# Substitutions in a minibinder against the fluoride channel FluC

The binder covered a mostly helical surface of FluC, a fluoride-specific ion channel from Gammaproteobacteria. On this surface, aliphatic side chains and small residues lay among serines, threonines, a tyrosine and an arginine. The 63-residue binder met it with two helices.

Target sequence: MSHLVTLAVALGSMLGTLLRYSIDLGLASALPAFLPWGTLGVNVVGSLLIGWLASAHFPAGHWMNRVAWRQFLVTGFCGGFTTFSLFSLQTFTLIEDGHWVRAGSNTALTLGLMMGAVTAGYLVAQRRNKKQQGI

Starting binder: QHELLELALVQGIVTYVVAEILEEVDDDGGEHDDEDEDVRLAVAVEVANVVDALLQHRLRRNQ

Modelled complex:
């Protein structure tokens, strides 16, 4: 039982991380190197998804309520797709290299946009929940 | 491209191995609930994220 959930989390983490790498490469080639835009983007998008998953309500017996699926999506995919460790290392590296404005910008944008994104995701899920109740 | 697949595989392998190690440490009782399993799985992913951050940092330095 736990081996299946463990495998689901490992696979989710792998897929989330693979997508994160792809976005990082795409944004690094498309945007100025002022900030690590890839890491910022995936953390924001992942926060939106986490906010939605935290609020969204499903009927009893719905497949989204299954432990293995929620572990795959939340712990595995979102955990691998978002990365606080890389954000922290990148911010510290900017400080170590003397780029305090870039480090402060990365921190402020990450915190502000992630909090906005998780709130937006939560509200979208709330709107979905009310729509299902209204019918 | 080869490097992206290798990094993703490392993430999955580290997550699985750490989760299994943590589960074996707790397996003697067999009465742990879903919250304990959730914590172990989250810790495994975060350990893998630390490894990933270090590996990605080294790859950038090789440019």
């Amino acid at each position: 039982m736990s081996h299946l959930v463990t495998l689901a989390v490992a696979l989710g983490s792998m897929l989330g991380t693979l997508l994160r790498y792809s976005i990082d490469l795409g944004l690094a080639s498309a945007l100025p190197a002022f900030l690590p835009w890839g890491t910022l983007g995936v953390n924001v998008v992942g926060s939106l998804l986490i906010g939605w998953l935290a609020s969204a309500h499903f009927p009893a017996g719905h497949w989204m309520n299954r432990v293995a699926w929620r572990q795959f999506l939340v712990t595995g995919f979102c955990g691998g797709f978002t990365t606080f460790s890389l954000f922290s290392l990148q911010t510290f590296t900017l400080i170590e290299d003397g780029h305090w404005v870039r480090a402060g910008s990365n921190t402020a944008l990450t915190l502000g946009l992630m909090m906005g994104a998780v709130t937006a995701g939560y509200l979208v899920a709330q709107r979905r929940n009310k729509k299902q109740q209204g019918i | 491209q080869h490097e992206l697949l290798e990094l993703a595989l490392v993430q999955g392998i580290v997550t699985y191995v750490v989760a299994e190690i943590l589960e074996e440490v707790d397996d003697d009782g067999g009465e742990h609930d879903d919250e304990d399993e959730d914590v172990r799985l989250a810790v495994a992913v975060e350990v893998a994220n630390v490894v990933d951050a270090l590996l990605q940092h080294r790859l950038r330095r090789n440019q």

All structures and binding effects described here were computed, not measured. Each variant was built on the best design so far, called the current lead, and compared with it. Residues belong to the binder unless identified as the target's.

## E46->D

E46->D was predicted to be neutral for binding. Both acids only grazed target S85 from helix 2, so shortening the side chain altered little. The starting design remained the current lead.

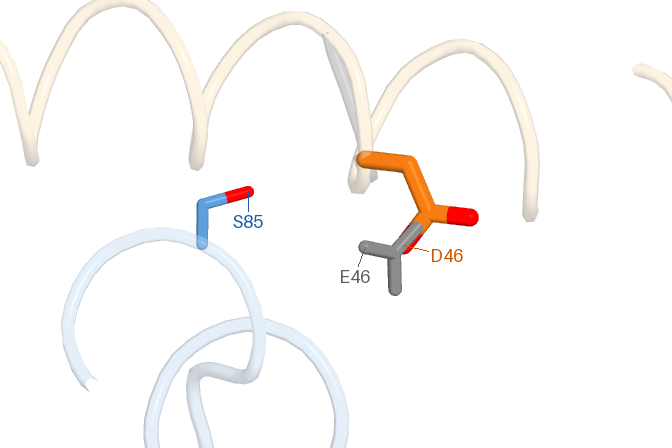
E46->D beside target S85, with the old side chain in gray, the new one in orange and target residues in blue. Each close-up shows one of several predicted models, with close polar atoms joined by dashes; the text goes by what most predictions agree on, which may be fewer bonds.

## L4->A

L4->A gave a better predicted binder and became the current lead. In helix 1, leucine had packed against target Y21 and L25, whereas alanine kept only the tyrosine. E3 gained packing and a hydrogen bond with that tyrosine, and Q56 bonded to target R20. Meanwhile, Q11 lost its hydrogen bond to target S13, and D52 lost its salt bridge to target R20 and its bond to target Y21. The smaller side chain may have let the helices settle differently, although this mixed exchange did not clearly explain the gain.

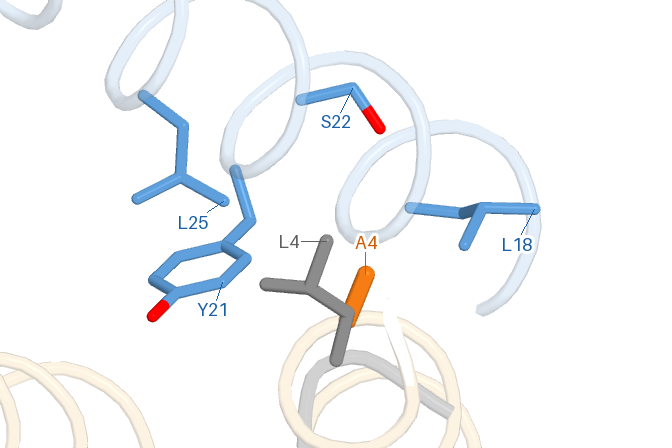
L4->A with target L18, Y21, S22 and L25.

## D52->T

Against the current lead, the computed outcome of D52->T was a gain, and it was carried forward. By this stage the helix 2 aspartate only brushed target T17 and R20. Threonine packed on the former and hydrogen-bonded to the latter. Further along, H57, L59 and R60 gained packing on target Q90, Y21 and L25, respectively. With both a methyl and a hydroxyl, threonine probably suited this partly polar site better than a poorly paired charge.

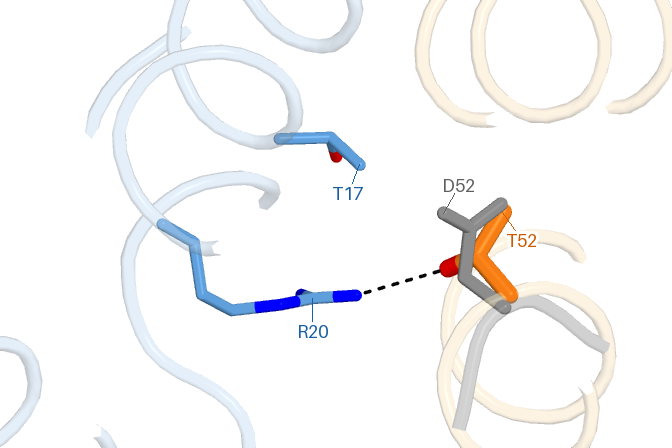
D52->T with target T17 and R20.

## L9->G + N49->G

The predicted effect of L9->G + N49->G on binding was neutral, and the pair was not kept. Position 9 in helix 1 lay at the fringe of target M14 with either residue. In helix 2, N49 gave up a hydrogen bond to the backbone of target G79, leaving a glycine that skimmed target S85. That bond appeared dispensable in this setting, though neither substitution was tested alone.

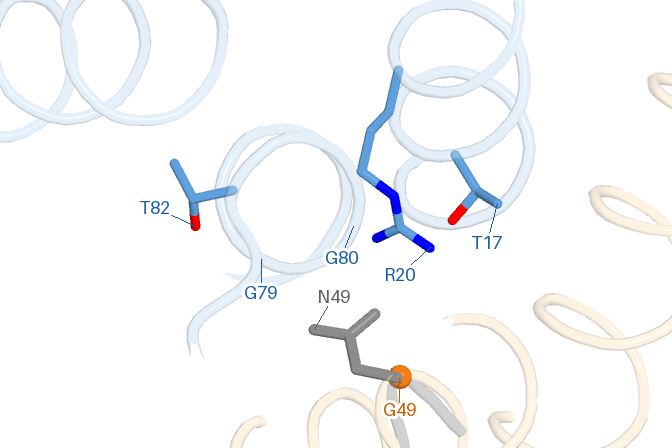
N49->G with target T17, R20, G79, G80 and T82.

## A8->V + Q56->S

A8->V + Q56->S produced a far worse predicted binder and was discarded. Valine in helix 1 packed on target M14 and L18, as alanine had. In helix 2, glutamine had hydrogen-bonded to target R20 and D24 and packed on target Y21 and L86, while serine held no steady contact. The bond from T52 to target R20 also disappeared, as did packing by E3 and H57, despite new packing by T15, E20 and L41. Serine's short reach was the likelier cause, but a cost from the bulkier valine could not be excluded.

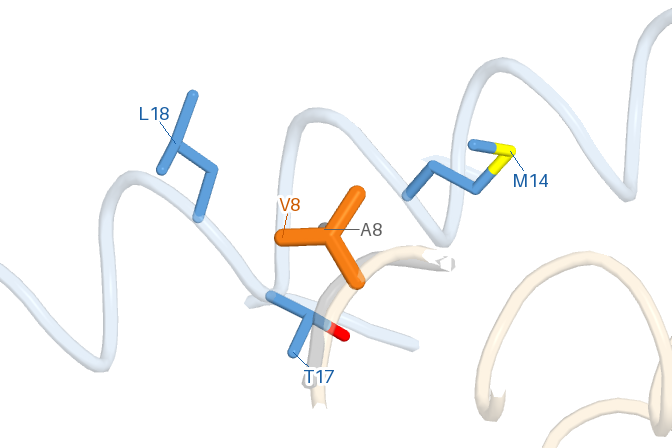
A8->V with target M14, T17 and L18.

## Y16->L + A19->S

For Y16->L + A19->S, both in helix 1, the modelled outcome was a wash, so the current lead stood. Tyrosine had covered target T6, L7 and A10, but leucine retained only A10. Position 19 stayed marginal to target T6. N49 gained hydrogen bonds to the target's T82 backbone and T83, and also packed on T83. This may have offset the lost bonds from T15 to target S13 and from E20 to target H3.

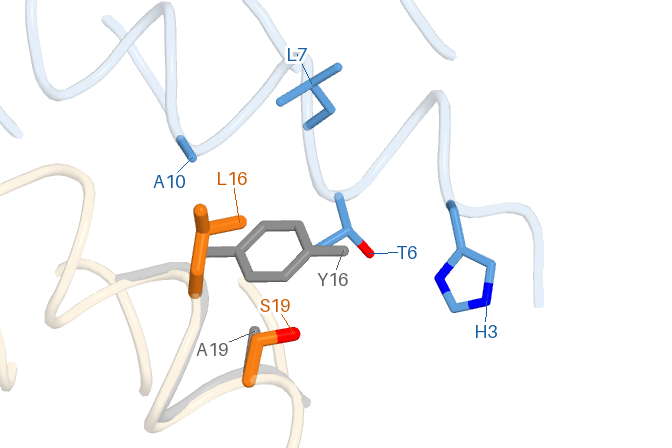
Y16->L + A19->S with target H3, T6, L7 and A10.

## E23->N

E23->N was computed to be neutral for binding and was left out. The helix 1 glutamate had no lasting target contact in the current lead, and asparagine only approached target S2 and T6. Removing this peripheral charge seemed to matter little.

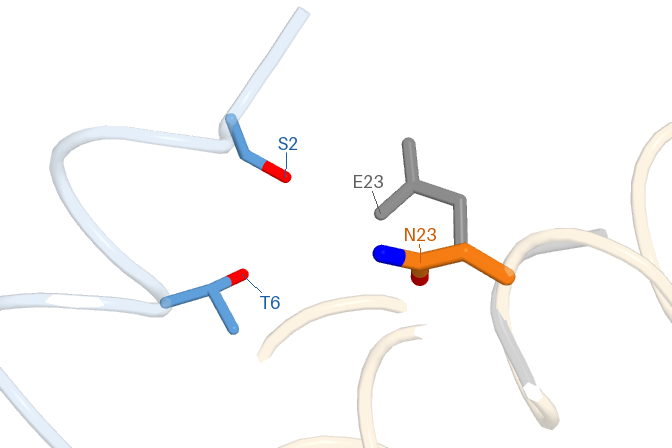
E23->N with target S2 and T6.

## Y16->I + L59->I

Y16->I + L59->I yielded a better predicted binder, which became the current lead. I16 kept the packing on target A10 and gave up target T6 and L7. In helix 2, I59 packed on target Y21, as leucine had. N49 again engaged target T82 and T83, while E3, T15 and E20 lost their hydrogen bonds to target Y21, S13 and H3, respectively.

Much the same rearrangement had accompanied Y16->L + A19->S without benefit, so the new N49 contacts alone did not explain the gain. Isoleucine's branched shape may have fitted better at either position, but neither substitution could be credited separately.

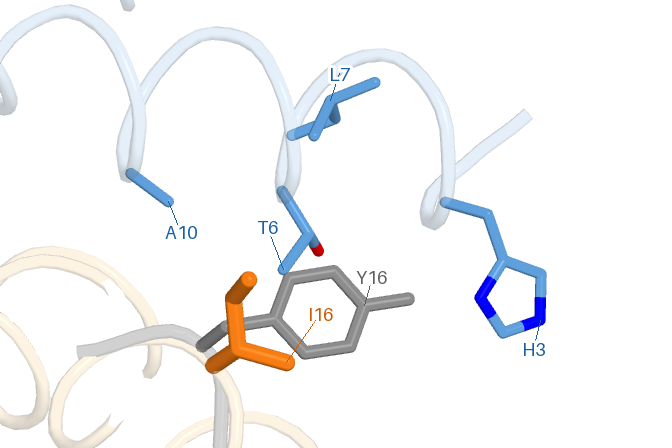
Y16->I with target H3, T6, L7 and A10.

## V45->L

The predicted binding outcome for V45->L was a loss relative to the current lead, and valine stayed. From helix 2, valine had packed on target S13, T75 and G79, whereas leucine missed S13. L41 also lost target V9, and N49 lost its bonds to target T82 and T83. In a site lined by such small residues, the longer side chain probably displaced the helix enough to disturb its neighbors.

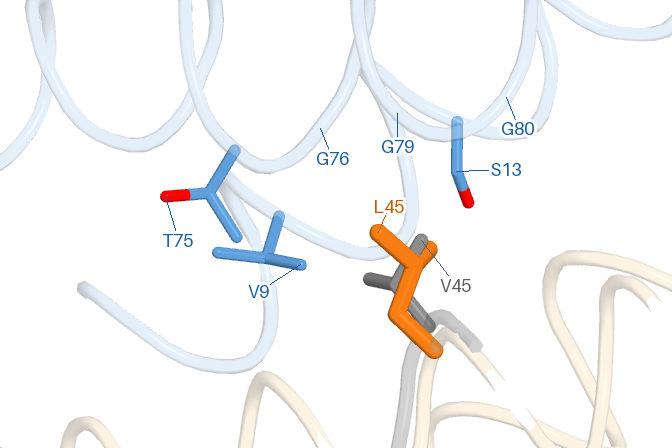
V45->L with target V9, S13, T75, G76, G79 and G80.

## E3->P

E3->P was judged neutral for predicted binding and was not adopted. Both residues packed on target Y21. Proline was probably tolerated because the first turn of a helix does not need the backbone NH that it lacks.

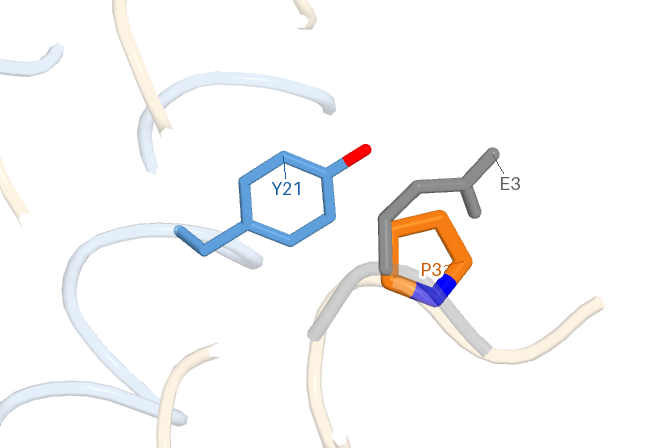
E3->P with target Y21.

## D38->V

D38->V made no appreciable change in computed binding, so aspartate remained. At this helix 2 position, a hydrogen bond to target Q71 gave way to packing on the same residue. The site apparently accepted either kind of contact.

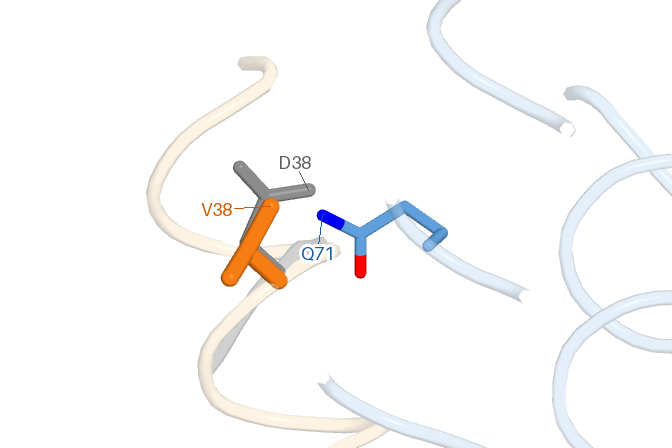
D38->V with target Q71.

## L41->Y + V45->A

Compared with the current lead, L41->Y + V45->A came out even in predicted binding and was set aside. In helix 2, tyrosine kept leucine's packing on target T6 and V9 and added target V5. Alanine surrendered valine's packing and only grazed target V9 and T75. The larger residue may have compensated for the smaller, although the pairing left this uncertain.

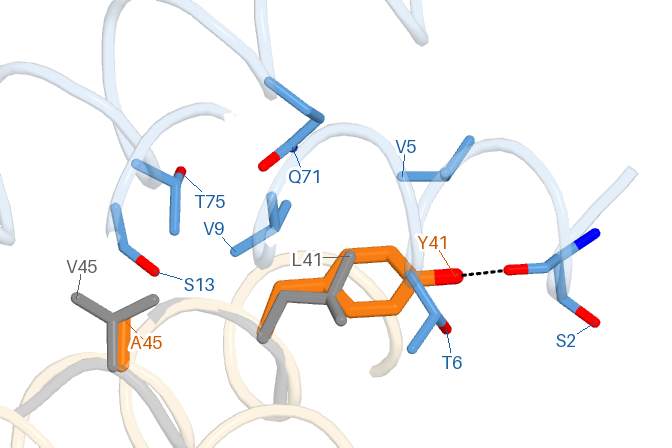
L41->Y + V45->A with target S2, V5, T6, V9, S13, Q71 and T75.

## E3->P + D34->E

The computed verdict on E3->P + D34->E was neutral, and neither was retained. Proline again rested on target Y21, and neither acid at position 34 in helix 2 made steady target contact. I59 lost its packing on target Y21 without evident cost.

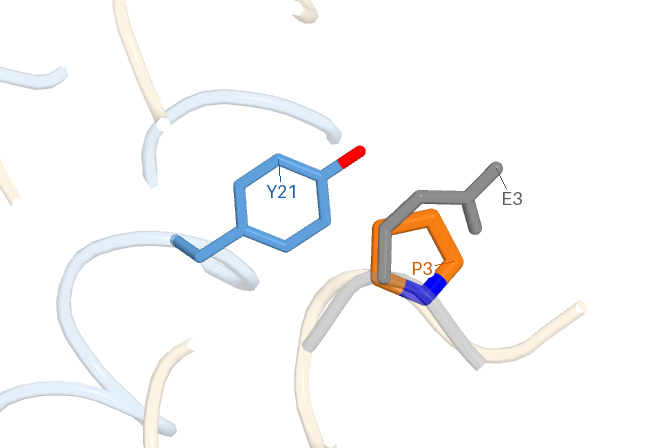
E3->P with target Y21.

## E6->L

E6->L left predicted binding about the same and was not carried forward. Neither residue at this helix 1 position held a target contact, so the added hydrophobic surface had no apparent partner.

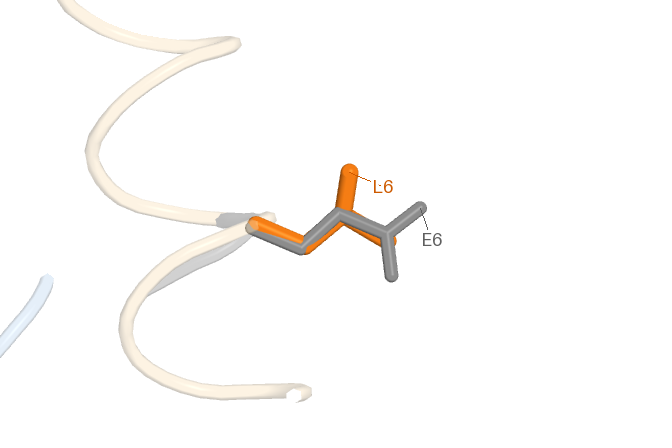
E6->L, with no target residue close enough to be drawn.

## Q63->K

The modelled outcome of Q63->K was a loss against the current lead, and glutamine stayed. This C-terminal loop residue had lightly touched target Y21 and L25, whereas lysine made no steady contact. So small a change in contacts did not readily explain the result.

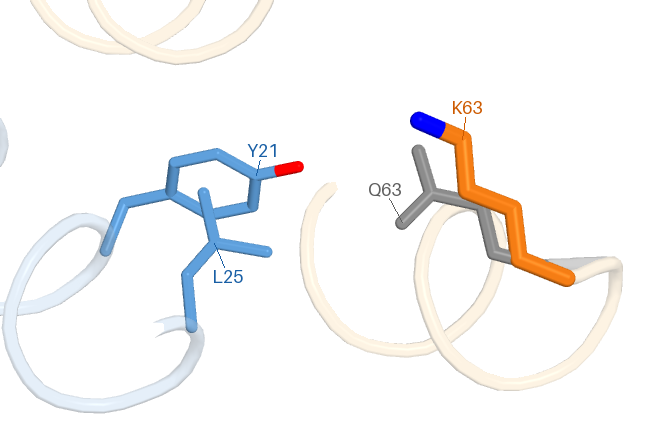
Q63->K with target Y21 and L25.

## H57->Q

H57->Q was predicted to destabilize binding and was rejected. The helix 2 histidine had packed on target L86, L89, Q90 and T93 and hydrogen-bonded to T93. Glutamine retained only target L89. V45 also lost target T75, and N49 lost its bonds to target T82 and T83. A flexible amide apparently could not replace a flat ring that supplied both packing and a polar contact.

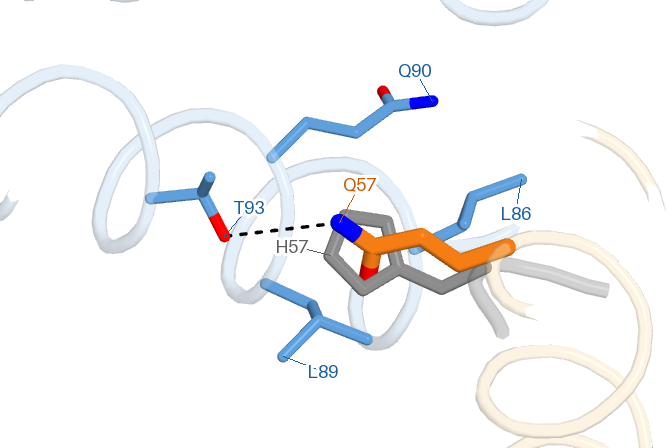
H57->Q with target L86, L89, Q90 and T93.

## A53->P

A53->P gave a far worse predicted binder and was dropped. Alanine had packed on target S85 and L86, but with proline the binder could not be placed reliably on the target. Unlike position 3, this site lay well inside a helix, where proline probably broke the backbone hydrogen bonding and distorted the binding face.

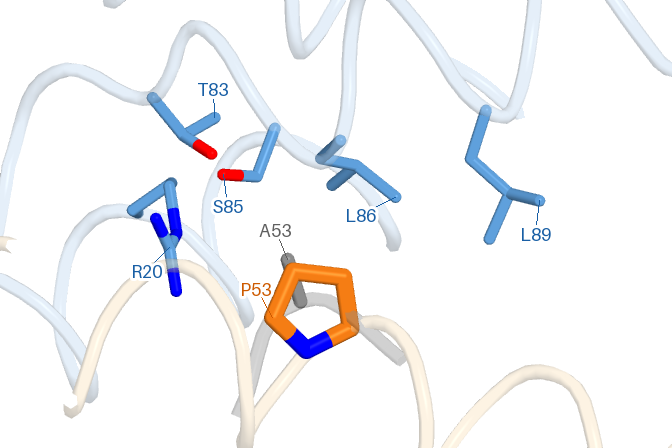
A53->P with target R20, T83, S85, L86 and L89.

## The final design

The best design carried L4->A + Y16->I + D52->T + L59->I. It was predicted to bind far better than the starting design, with a confidently modelled interface.

Final binder: QHEALELALVQGIVTIVVAEILEEVDDDGGEHDDEDEDVRLAVAVEVANVVTALLQHRIRRNQ

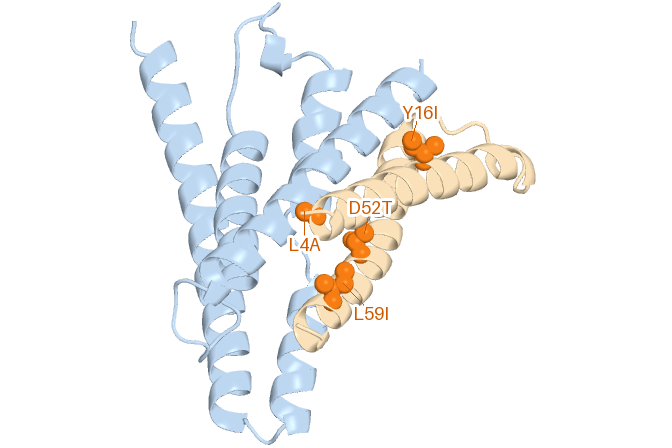
The final complex, with the target in pale blue, the binder in pale orange and the side chains that differ from the start as orange spheres.

## What the target wants from a binder

The predictions favored an interface carried mainly by helix 2. They favored threonine over aspartate at position 52, against target T17 and R20, and a helix-compatible alanine at 53, against target S85 and L86. Position 57 suited a histidine ring spanning target L86 to T93, and 56 probably needed a long polar side chain to reach target R20 and D24. Compact valine fitted position 45, near N49 and its hydrogen bonds to target G79, T82 and T83. Beyond these, R60 and R61 formed salt bridges with target D24 and D97.

In helix 1, the predictions favored alanine over leucine at position 4, beside target Y21. Isoleucines at 16 and 59 were favored as a pair. Positions 3, 6, 23, 34, 38 and 46 tolerated the substitutions tried. The changes to avoid were proline within helix 2, leucine at 45, glutamine at 57, lysine at 63, and valine at 8 combined with serine at 56.